# Editing a nanobody against a metal-dependent phosphoesterase

The starting design is a 124-residue nanobody that rests all three CDR loops and some framework against a metal-dependent phosphoesterase from Bacteroidia. Every structure and outcome here is computed; nothing has been measured.

Target sequence: MQWFRADLHIHTVLSPCGDLEMSPERIVEEALRNELDVIAITDHNSTKQAPEVMALGREKGLLVLGGAEINTQEEVHCVALFEELVQLANFQDYLDAHLPGILNKPDLFGHQVWVNRNEEIMGEEQRLLWSALDQHLEEVSEKVRQLRGLFFPAHIDRPVNGLLRQLGFVPEQLQADALEVCQYSSEWEDDYSDLSEKFAIISNSDAHTLDQIGQRYTMLWMEDLTFCEIRLALSGQKGRKAKPMSR

Starting nanobody: QVQLQESGGGLVQPGSSLRLSCAASGFTSFIFSMHWVRQAPGKGPEWVSSIDYDGGYTNYATSVKGRFSISRDNPSKTLYLQMNSLRPEDSAVYYCAAMTVEREGGLPYLSRYRGQGTQVTVSS

Here is the predicted structure of the unmutated complex.
Amino acid sequence: MQWFRADLHIHTVLSPCGDLEMSPERIVEEALRNELDVIAITDHNSTKQAPEVMALGREKGLLVLGGAEINTQEEVHCVALFEELVQLANFQDYLDAHLPGILNKPDLFGHQVWVNRNEEIMGEEQRLLWSALDQHLEEVSEKVRQLRGLFFPAHIDRPVNGLLRQLGFVPEQLQADALEVCQYSSEWEDDYSDLSEKFAIISNSDAHTLDQIGQRYTMLWMEDLTFCEIRLALSGQKGRKAKPMSR
Amino acid sequence: QVQLQESGGGLVQPGSSLRLSCAASGFTSFIFSMHWVRQAPGKGPEWVSSIDYDGGYTNYATSVKGRFSISRDNPSKTLYLQMNSLRPEDSAVYYCAAMTVEREGGLPYLSRYRGQGTQVTVSS
Repeated sequence: MQWFRADLHIHTVLSPCGDLEMSPERIVEEALRNELDVIAITDHNSTKQAPEVMALGREKGLLVLGGAEINTQEEVHCVALFEELVQLANFQDYLDAHLPGILNKPDLFGHQVWVNRNEEIMGEEQRLLWSALDQHLEEVSEKVRQLRGLFFPAHIDRPVNGLLRQLGFVPEQLQADALEVCQYSSEWEDDYSDLSEKFAIISNSDAHTLDQIGQRYTMLWMEDLTFCEIRLALSGQKGRKAKPMSR
Repeated sequence: QVQLQESGGGLVQPGSSLRLSCAASGFTSFIFSMHWVRQAPGKGPEWVSSIDYDGGYTNYATSVKGRFSISRDNPSKTLYLQMNSLRPEDSAVYYCAAMTVEREGGLPYLSRYRGQGTQVTVSS
């Protein structure tokens, strides 16, 4: 057992709000500089940038999980993470089927491109990635579970797209591996101790610029740096645990 | 001084119709989307409907689909919700919300604004 440092919520140049410097090599370099052991690539409603970062992470000794930050029908953000490229591809098919046909306007929102390690454009998403899917929160959770992924509502305390601010409560039937909080404190624990008893509480950067990577993170107490161990740490099983941190 | 002002609420019988309006004023940023959200006493807010910036895409919660219709008039900066076949469970305060594209350091991000709400009561 040892502590691992995780930042499981990072955007790239693909996201409308992502800095143009958020390219695969620059993200991996910054993650390593911040002594992160594992990161996740979670662009808005798309998984397409993740494979390049995953491959580069393997070469540089950084575990990179692929996934997405989903905007649900209720305008709640949630994160899905996957171990394998086949699961990621299946989830991308799900996203493609449920993202509405609202087209991007690059002069307003920027281009939505994903790039290879040399920053050459591999493709462009024509539909606006900020859009809400036609799937509600519990439907997304079930799809992630069917694909054996990890699922958590994102920044639940944030005024924009945070679950507590959009719904006022955590739905009782919601299956989630953790709850992400952006302003974790003793006051949060006092106000929401019932949630901390039911779910692991985690923090991540939600980085859109390089300097944000690792500014909020989660410490994972587990035996190995694997997807299976991360699931055990989030569920609090077999002596594993997770602890939110900020710098 | 950004402002969203809802109107058109009231007390009606089941099966009736109401049309809610929301006047937007003071916005200098691009309004990316507009929404109706409702909140019944003792419950969390419930998203009802969304419309994109040019009205080309609309979306509805399953509980209101087929009964409610969202629209907007961009010249007057007014959002509407036509509510037909009203039921007692539709009783709530209805809020208009706007998502805007803001910029900080050249990077776009979304901000959310909400009005004060208008009460809709459907008596059984």

Numbering runs sequentially along each chain, without an antibody scheme. Binder F30, F32, V101, P108 and L110 cover a hydrophobic patch made of target L108, F109, L128 and W130. In CDR2, binder D52, Y53 and Y57 gather around target I102, while binder H35 and W47 meet the target's polar Q73–E75 stretch. Each variant is built on the current lead, the best design so far, and compared with it.

## 1. Y53S and P108A

Together, Y53S and P108A are predicted to impair binding. Both shrink contacting side chains: binder Y53 lies against target I102 and K105, and binder P108 against target W130. Lost hydrophobic contact is a plausible cause, but the variant cannot be placed reliably and neither edit can be singled out. Both are dropped.

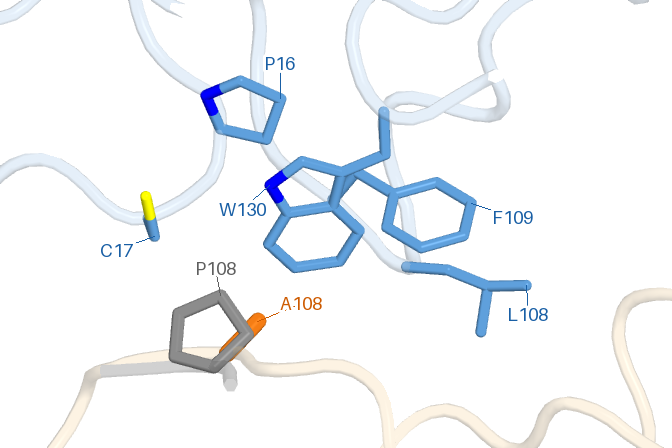
P108A, with the old side chain gray, the new one orange, and target residues including F109 and W130 blue. Dashes in these pictures mark polar contacts in a single prediction; the text follows the consensus of the predictions, so the two can differ.

## 2. Y53W and Y57E

The Y53W and Y57E pair seems to hurt predicted binding. These CDR2 tyrosines share target I102, with binder Y57 also covering target P100. Glutamate may suit that nonpolar surface poorly, although the paired edits and an uncertain binding geometry leave this unproven. The starting design remains the current lead.

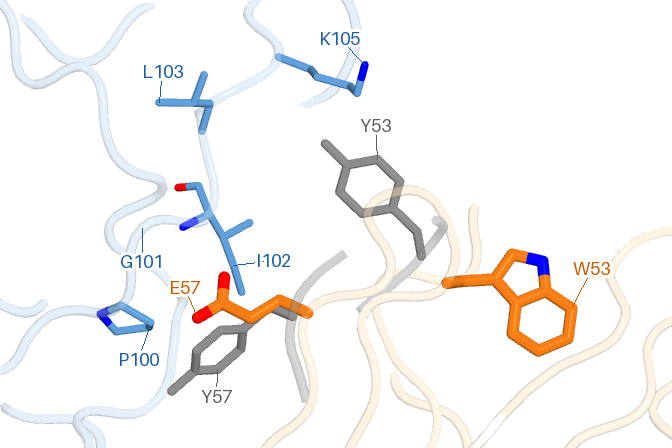
Y57E and Y53W laid onto the earlier design's pose, near target P100, I102 and K105.

## 3. L107P

Against the target, L107P makes for a worse predicted binder. The CDR3 leucine rests on target D19, whereas the proline variant has no dependable placement. Proline reaches less far and restricts the backbone, either of which could unsettle this loop. Leucine stays.

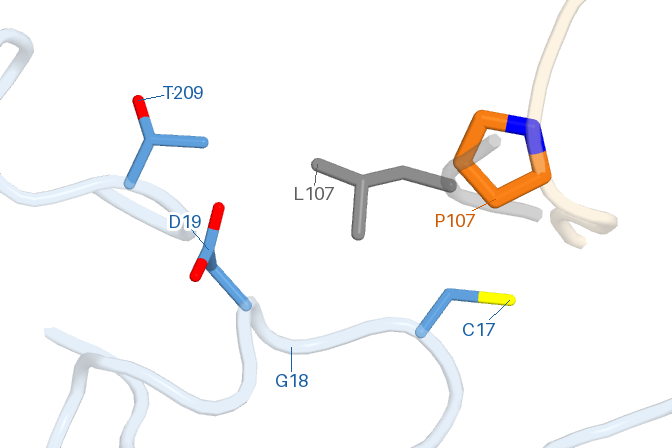
L107P beside target C17, G18, D19 and T209.

## 4. N59I

The N59I variant looks, in prediction, like a worse binder than the current lead. This CDR2 asparagine only grazes target Q73, L133 and D134, and where isoleucine would sit is unresolved. Such light contacts explain little, though a branched hydrocarbon may be a poor neighbor for the polar groups here. The edit is discarded.

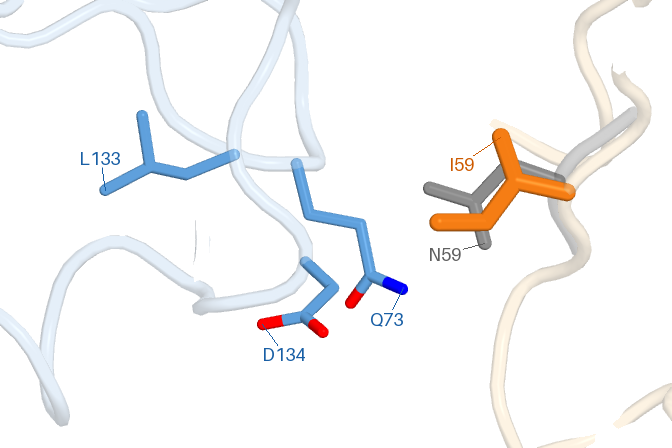
N59I laid onto the earlier design's pose, near target Q73, L133 and D134.

## 5. R112Y

With R112Y in place, the nanobody is expected to bind better. The CDR3 arginine hydrogen-bonds to target Q166; tyrosine gives up that bond and merely brushes target P159, V160 and Q166. A neutral ring may suit this partly nonpolar spot, but the contacts do not clearly explain the gain. R112Y joins the current lead.

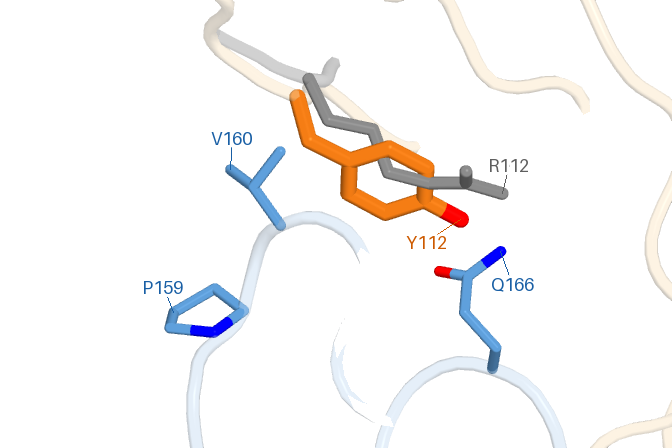
R112Y beside target P159, V160 and Q166.

## 6. V101Y and L110Y

V101Y and L110Y together are predicted to impair binding severely. In CDR3, binder V101 sits against target F109 and W130, and binder L110 also leans on that tryptophan. With two tyrosines, no convincing complex emerges. The rings may overcrowd the patch, though their separate effects are unknown. Neither is kept.

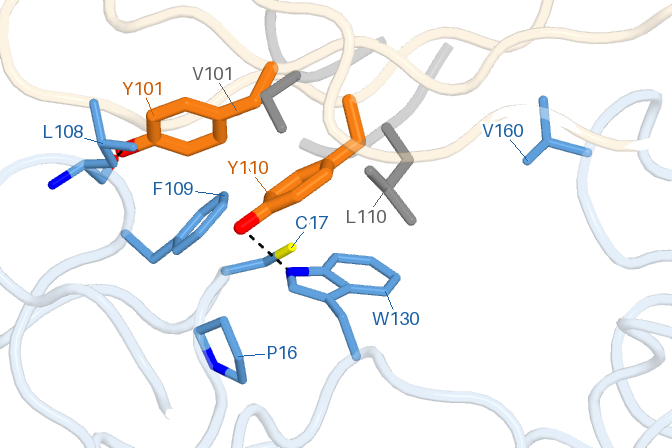
L110Y and V101Y with target F109, W130 and V160.

## 7. V101W

The V101W change seems to hurt predicted binding badly. Compact valine fits against target F109 and W130, while the tryptophan variant finds no trustworthy position on the target. This time the loss belongs to one edit, suggesting that binder position 101 has little room for a large ring, even a hydrophobic one. Valine is retained.

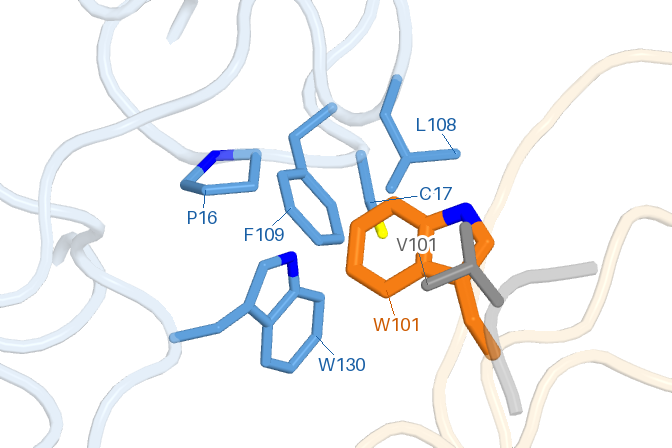
V101W near target L108, F109 and W130.

## 8. D54L and M99L

D54L with M99L makes for a better predicted binder. Position 54 in CDR2 has no persistent target contact before or after. In CDR3, methionine 99 skims target E75 and N161, while leucine lightly meets target V160. A better nonpolar match could help, as could removing a negative charge, but the credit cannot be divided. Both edits are carried forward.

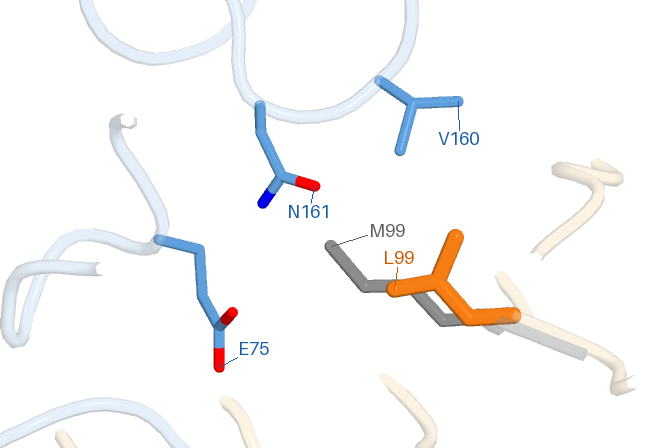
M99L beside target E75, V160 and N161.

## 9. V101P

The modelled V101P variant looks like a far worse binder than the current lead. Proline keeps contact with target F109 but loses target W130. Binder F32 and P108 also let go of that tryptophan, with P108 picking up target F109. Excess bulk therefore cannot be the only hazard at position 101: valine's particular shape and backbone preferences may organize the surrounding contacts. The edit is dropped.

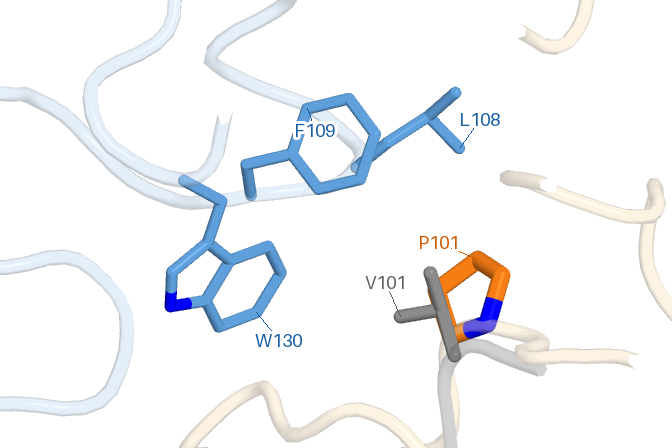
V101P with target L108, F109 and W130.

## 10. D52Y

With D52Y in place, the nanobody is expected to bind far better. The CDR2 aspartate contacts only target I102. Tyrosine keeps that contact, lies against target E75 and S131, and hydrogen-bonds to both E75 and the backbone of target A132.

Its neighbors adjust too. Binder Y57 moves its hydrogen bond from the backbone of target G101 to that of A132, binder L99 settles onto target V160, and binder Y53 leaves target K105. The gain plausibly comes from a ring that fills space while carrying a hydroxyl out to polar partners. Removing a negative charge near target E75 may also help. This variant becomes the current lead.

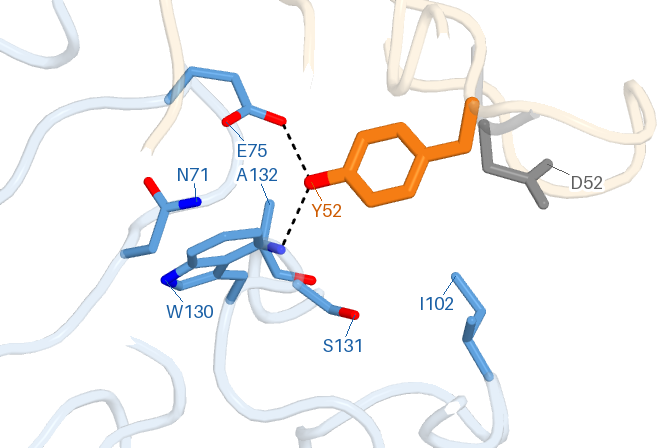
D52Y among target E75, I102, S131 and A132.

## 11. L110P

L110P is predicted to impair binding sharply. Proline still touches target W130, as leucine does, but contacts shift elsewhere. Binder F30 and Y53 lose target F109, and binder L99 loses target V160. In exchange, binder Y53 reaches target K105, and binder V101 and R103 rest on target L108. Proline may be distorting CDR3 and changing how the whole nanobody sits. Leucine stays.

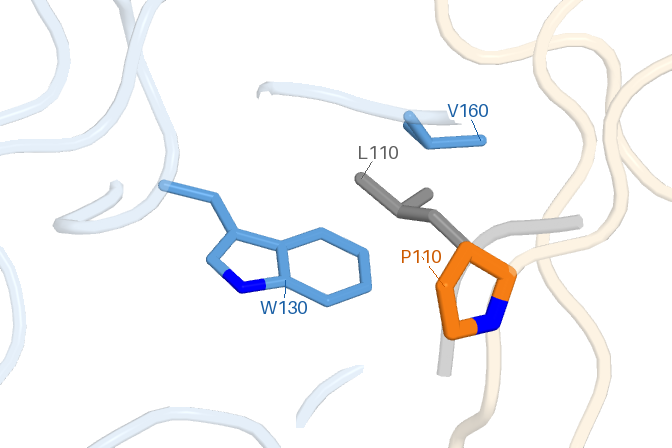
L110P beside target W130 and V160.

## 12. S50K and N59D

The S50K and N59D pair seems to hurt predicted binding greatly. In CDR2, serine 50 scarcely reaches target E75, whereas lysine forms a salt bridge with it and hydrogen-bonds to the backbone of target Q73. Binder position 59 touches and hydrogen-bonds to target Q73 as either asparagine or aspartate.

Meanwhile, binder Y52 loses its hold on target E75, and binder Y57 loses its bond to target A132. Lysine may be displacing a more valuable arrangement, though N59D could also contribute. A new salt bridge has to be weighed against what disappears around it. Neither edit is kept.

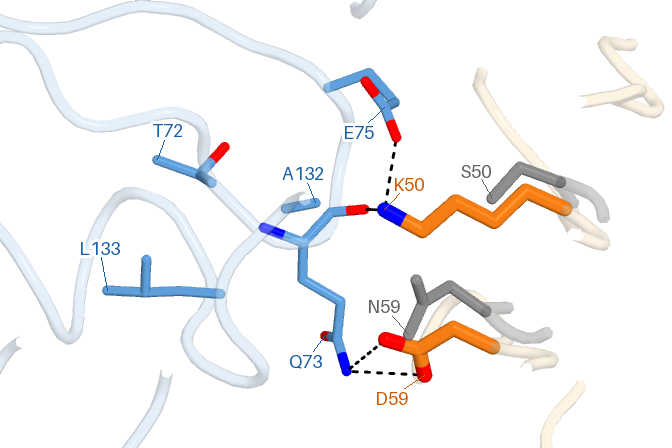
N59D and S50K near target Q73, E75 and A132.

## 13. Y53W

Against the target, Y53W makes for an essentially unchanged predicted binder. The CDR2 tyrosine now rests on target F109. Tryptophan adds target I102, K105 and L128, and binder F32 regains target W130, so broader contact need not bring a benefit. This tolerance hints that Y57E was the problem in variant 2, although the surrounding design has since changed. The current lead keeps tyrosine.

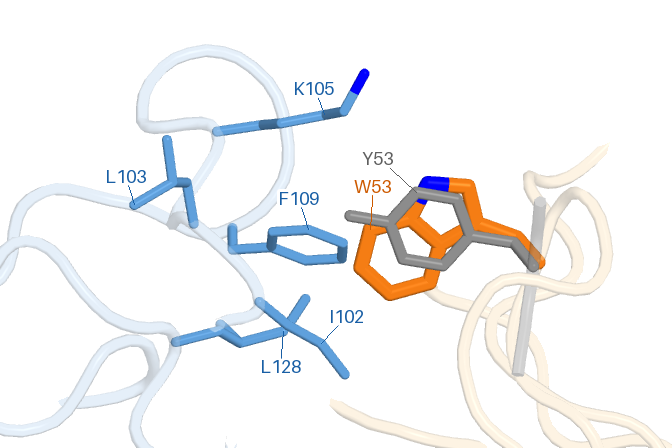
Y53W among target I102, K105, F109 and L128.

## 14. P108I

The modelled P108I variant looks like neither a better nor a worse binder than the current lead. The CDR3 proline spans target F109 and W130, and isoleucine retains only F109. Binder F32 takes up contact with target W130 and binder L107 reaches target T209, which may offset the loss. The edit is not adopted.

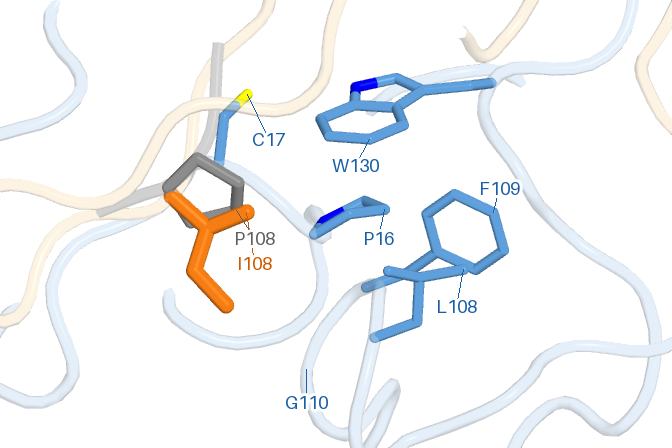
P108I near target L108, F109 and W130.

## 15. L107I

With L107I in place, the nanobody is expected to bind about the same. Isoleucine preserves this CDR3 position's contact with target D19 and adds target C17, while binder L99 slips off target V160. Set beside L107P, this suggests that the site accepts a similar aliphatic side chain more readily than a constrained backbone. The current lead is unchanged.

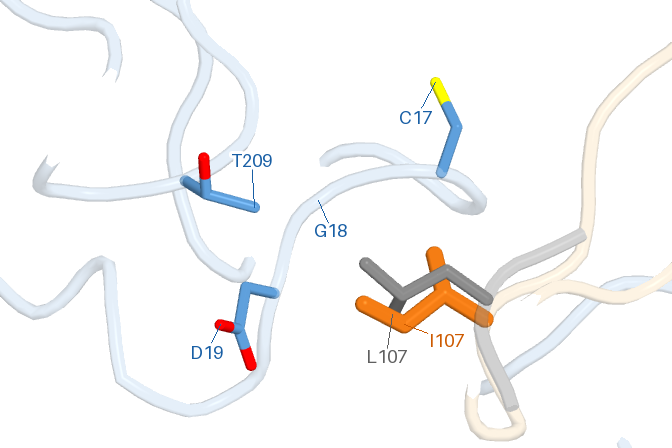
L107I beside target C17, D19 and T209.

## The final design and what the target wants

The best design overall is variant 10, which carries D52Y, D54L, M99L and R112Y. It has a confidently modelled interface and is predicted to bind far better than the start.

Final nanobody: QVQLQESGGGLVQPGSSLRLSCAASGFTSFIFSMHWVRQAPGKGPEWVSSIYYLGGYTNYATSVKGRFSISRDNPSKTLYLQMNSLRPEDSAVYYCAALTVEREGGLPYLSYYRGQGTQVTVSS

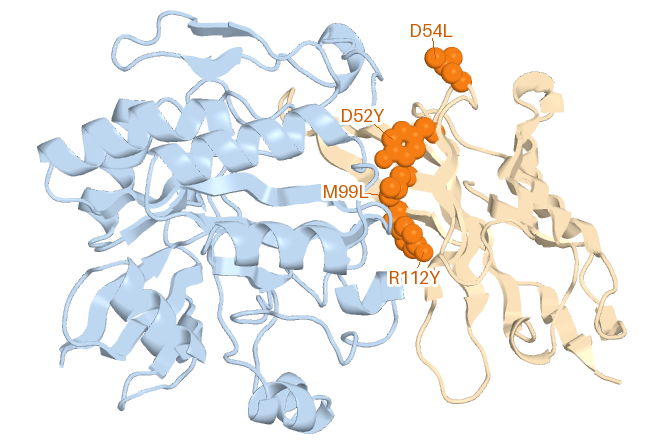
The whole final complex, with the target pale blue, the binder pale orange and side chains that differ from the start as orange spheres.

The predictions favor a close hydrophobic fit around target F109 and W130, supplied by binder F30, F32, Y53, V101, P108 and L110. Valine at 101 and leucine at 110 remain the preferred choices. At target E75 and A132, they favor a binder tyrosine at 52, which combines ring contact with hydrogen bonds, alongside binder Y57. Binder N59 offers target Q73 a neutral polar partner.

Tyrosine at binder position 112 and the paired leucines at 54 and 99 are also favored, for less clear reasons. Binder H35, P45, W47 and R103 complete the interface but, like F30 and F32, are never varied. There is latitude for tryptophan at binder position 53 and isoleucine at 107 or 108.

On the binder, the predictions argue against large rings at 101, proline at 101, 107 or 110, and isoleucine at 59. Y53S, Y57E and S50K are suspect too, though each appears only with a second edit. Above all, they favor new contacts that preserve the fit on the target's hydrophobic patch and the hydrogen bonds to its E75 and A132.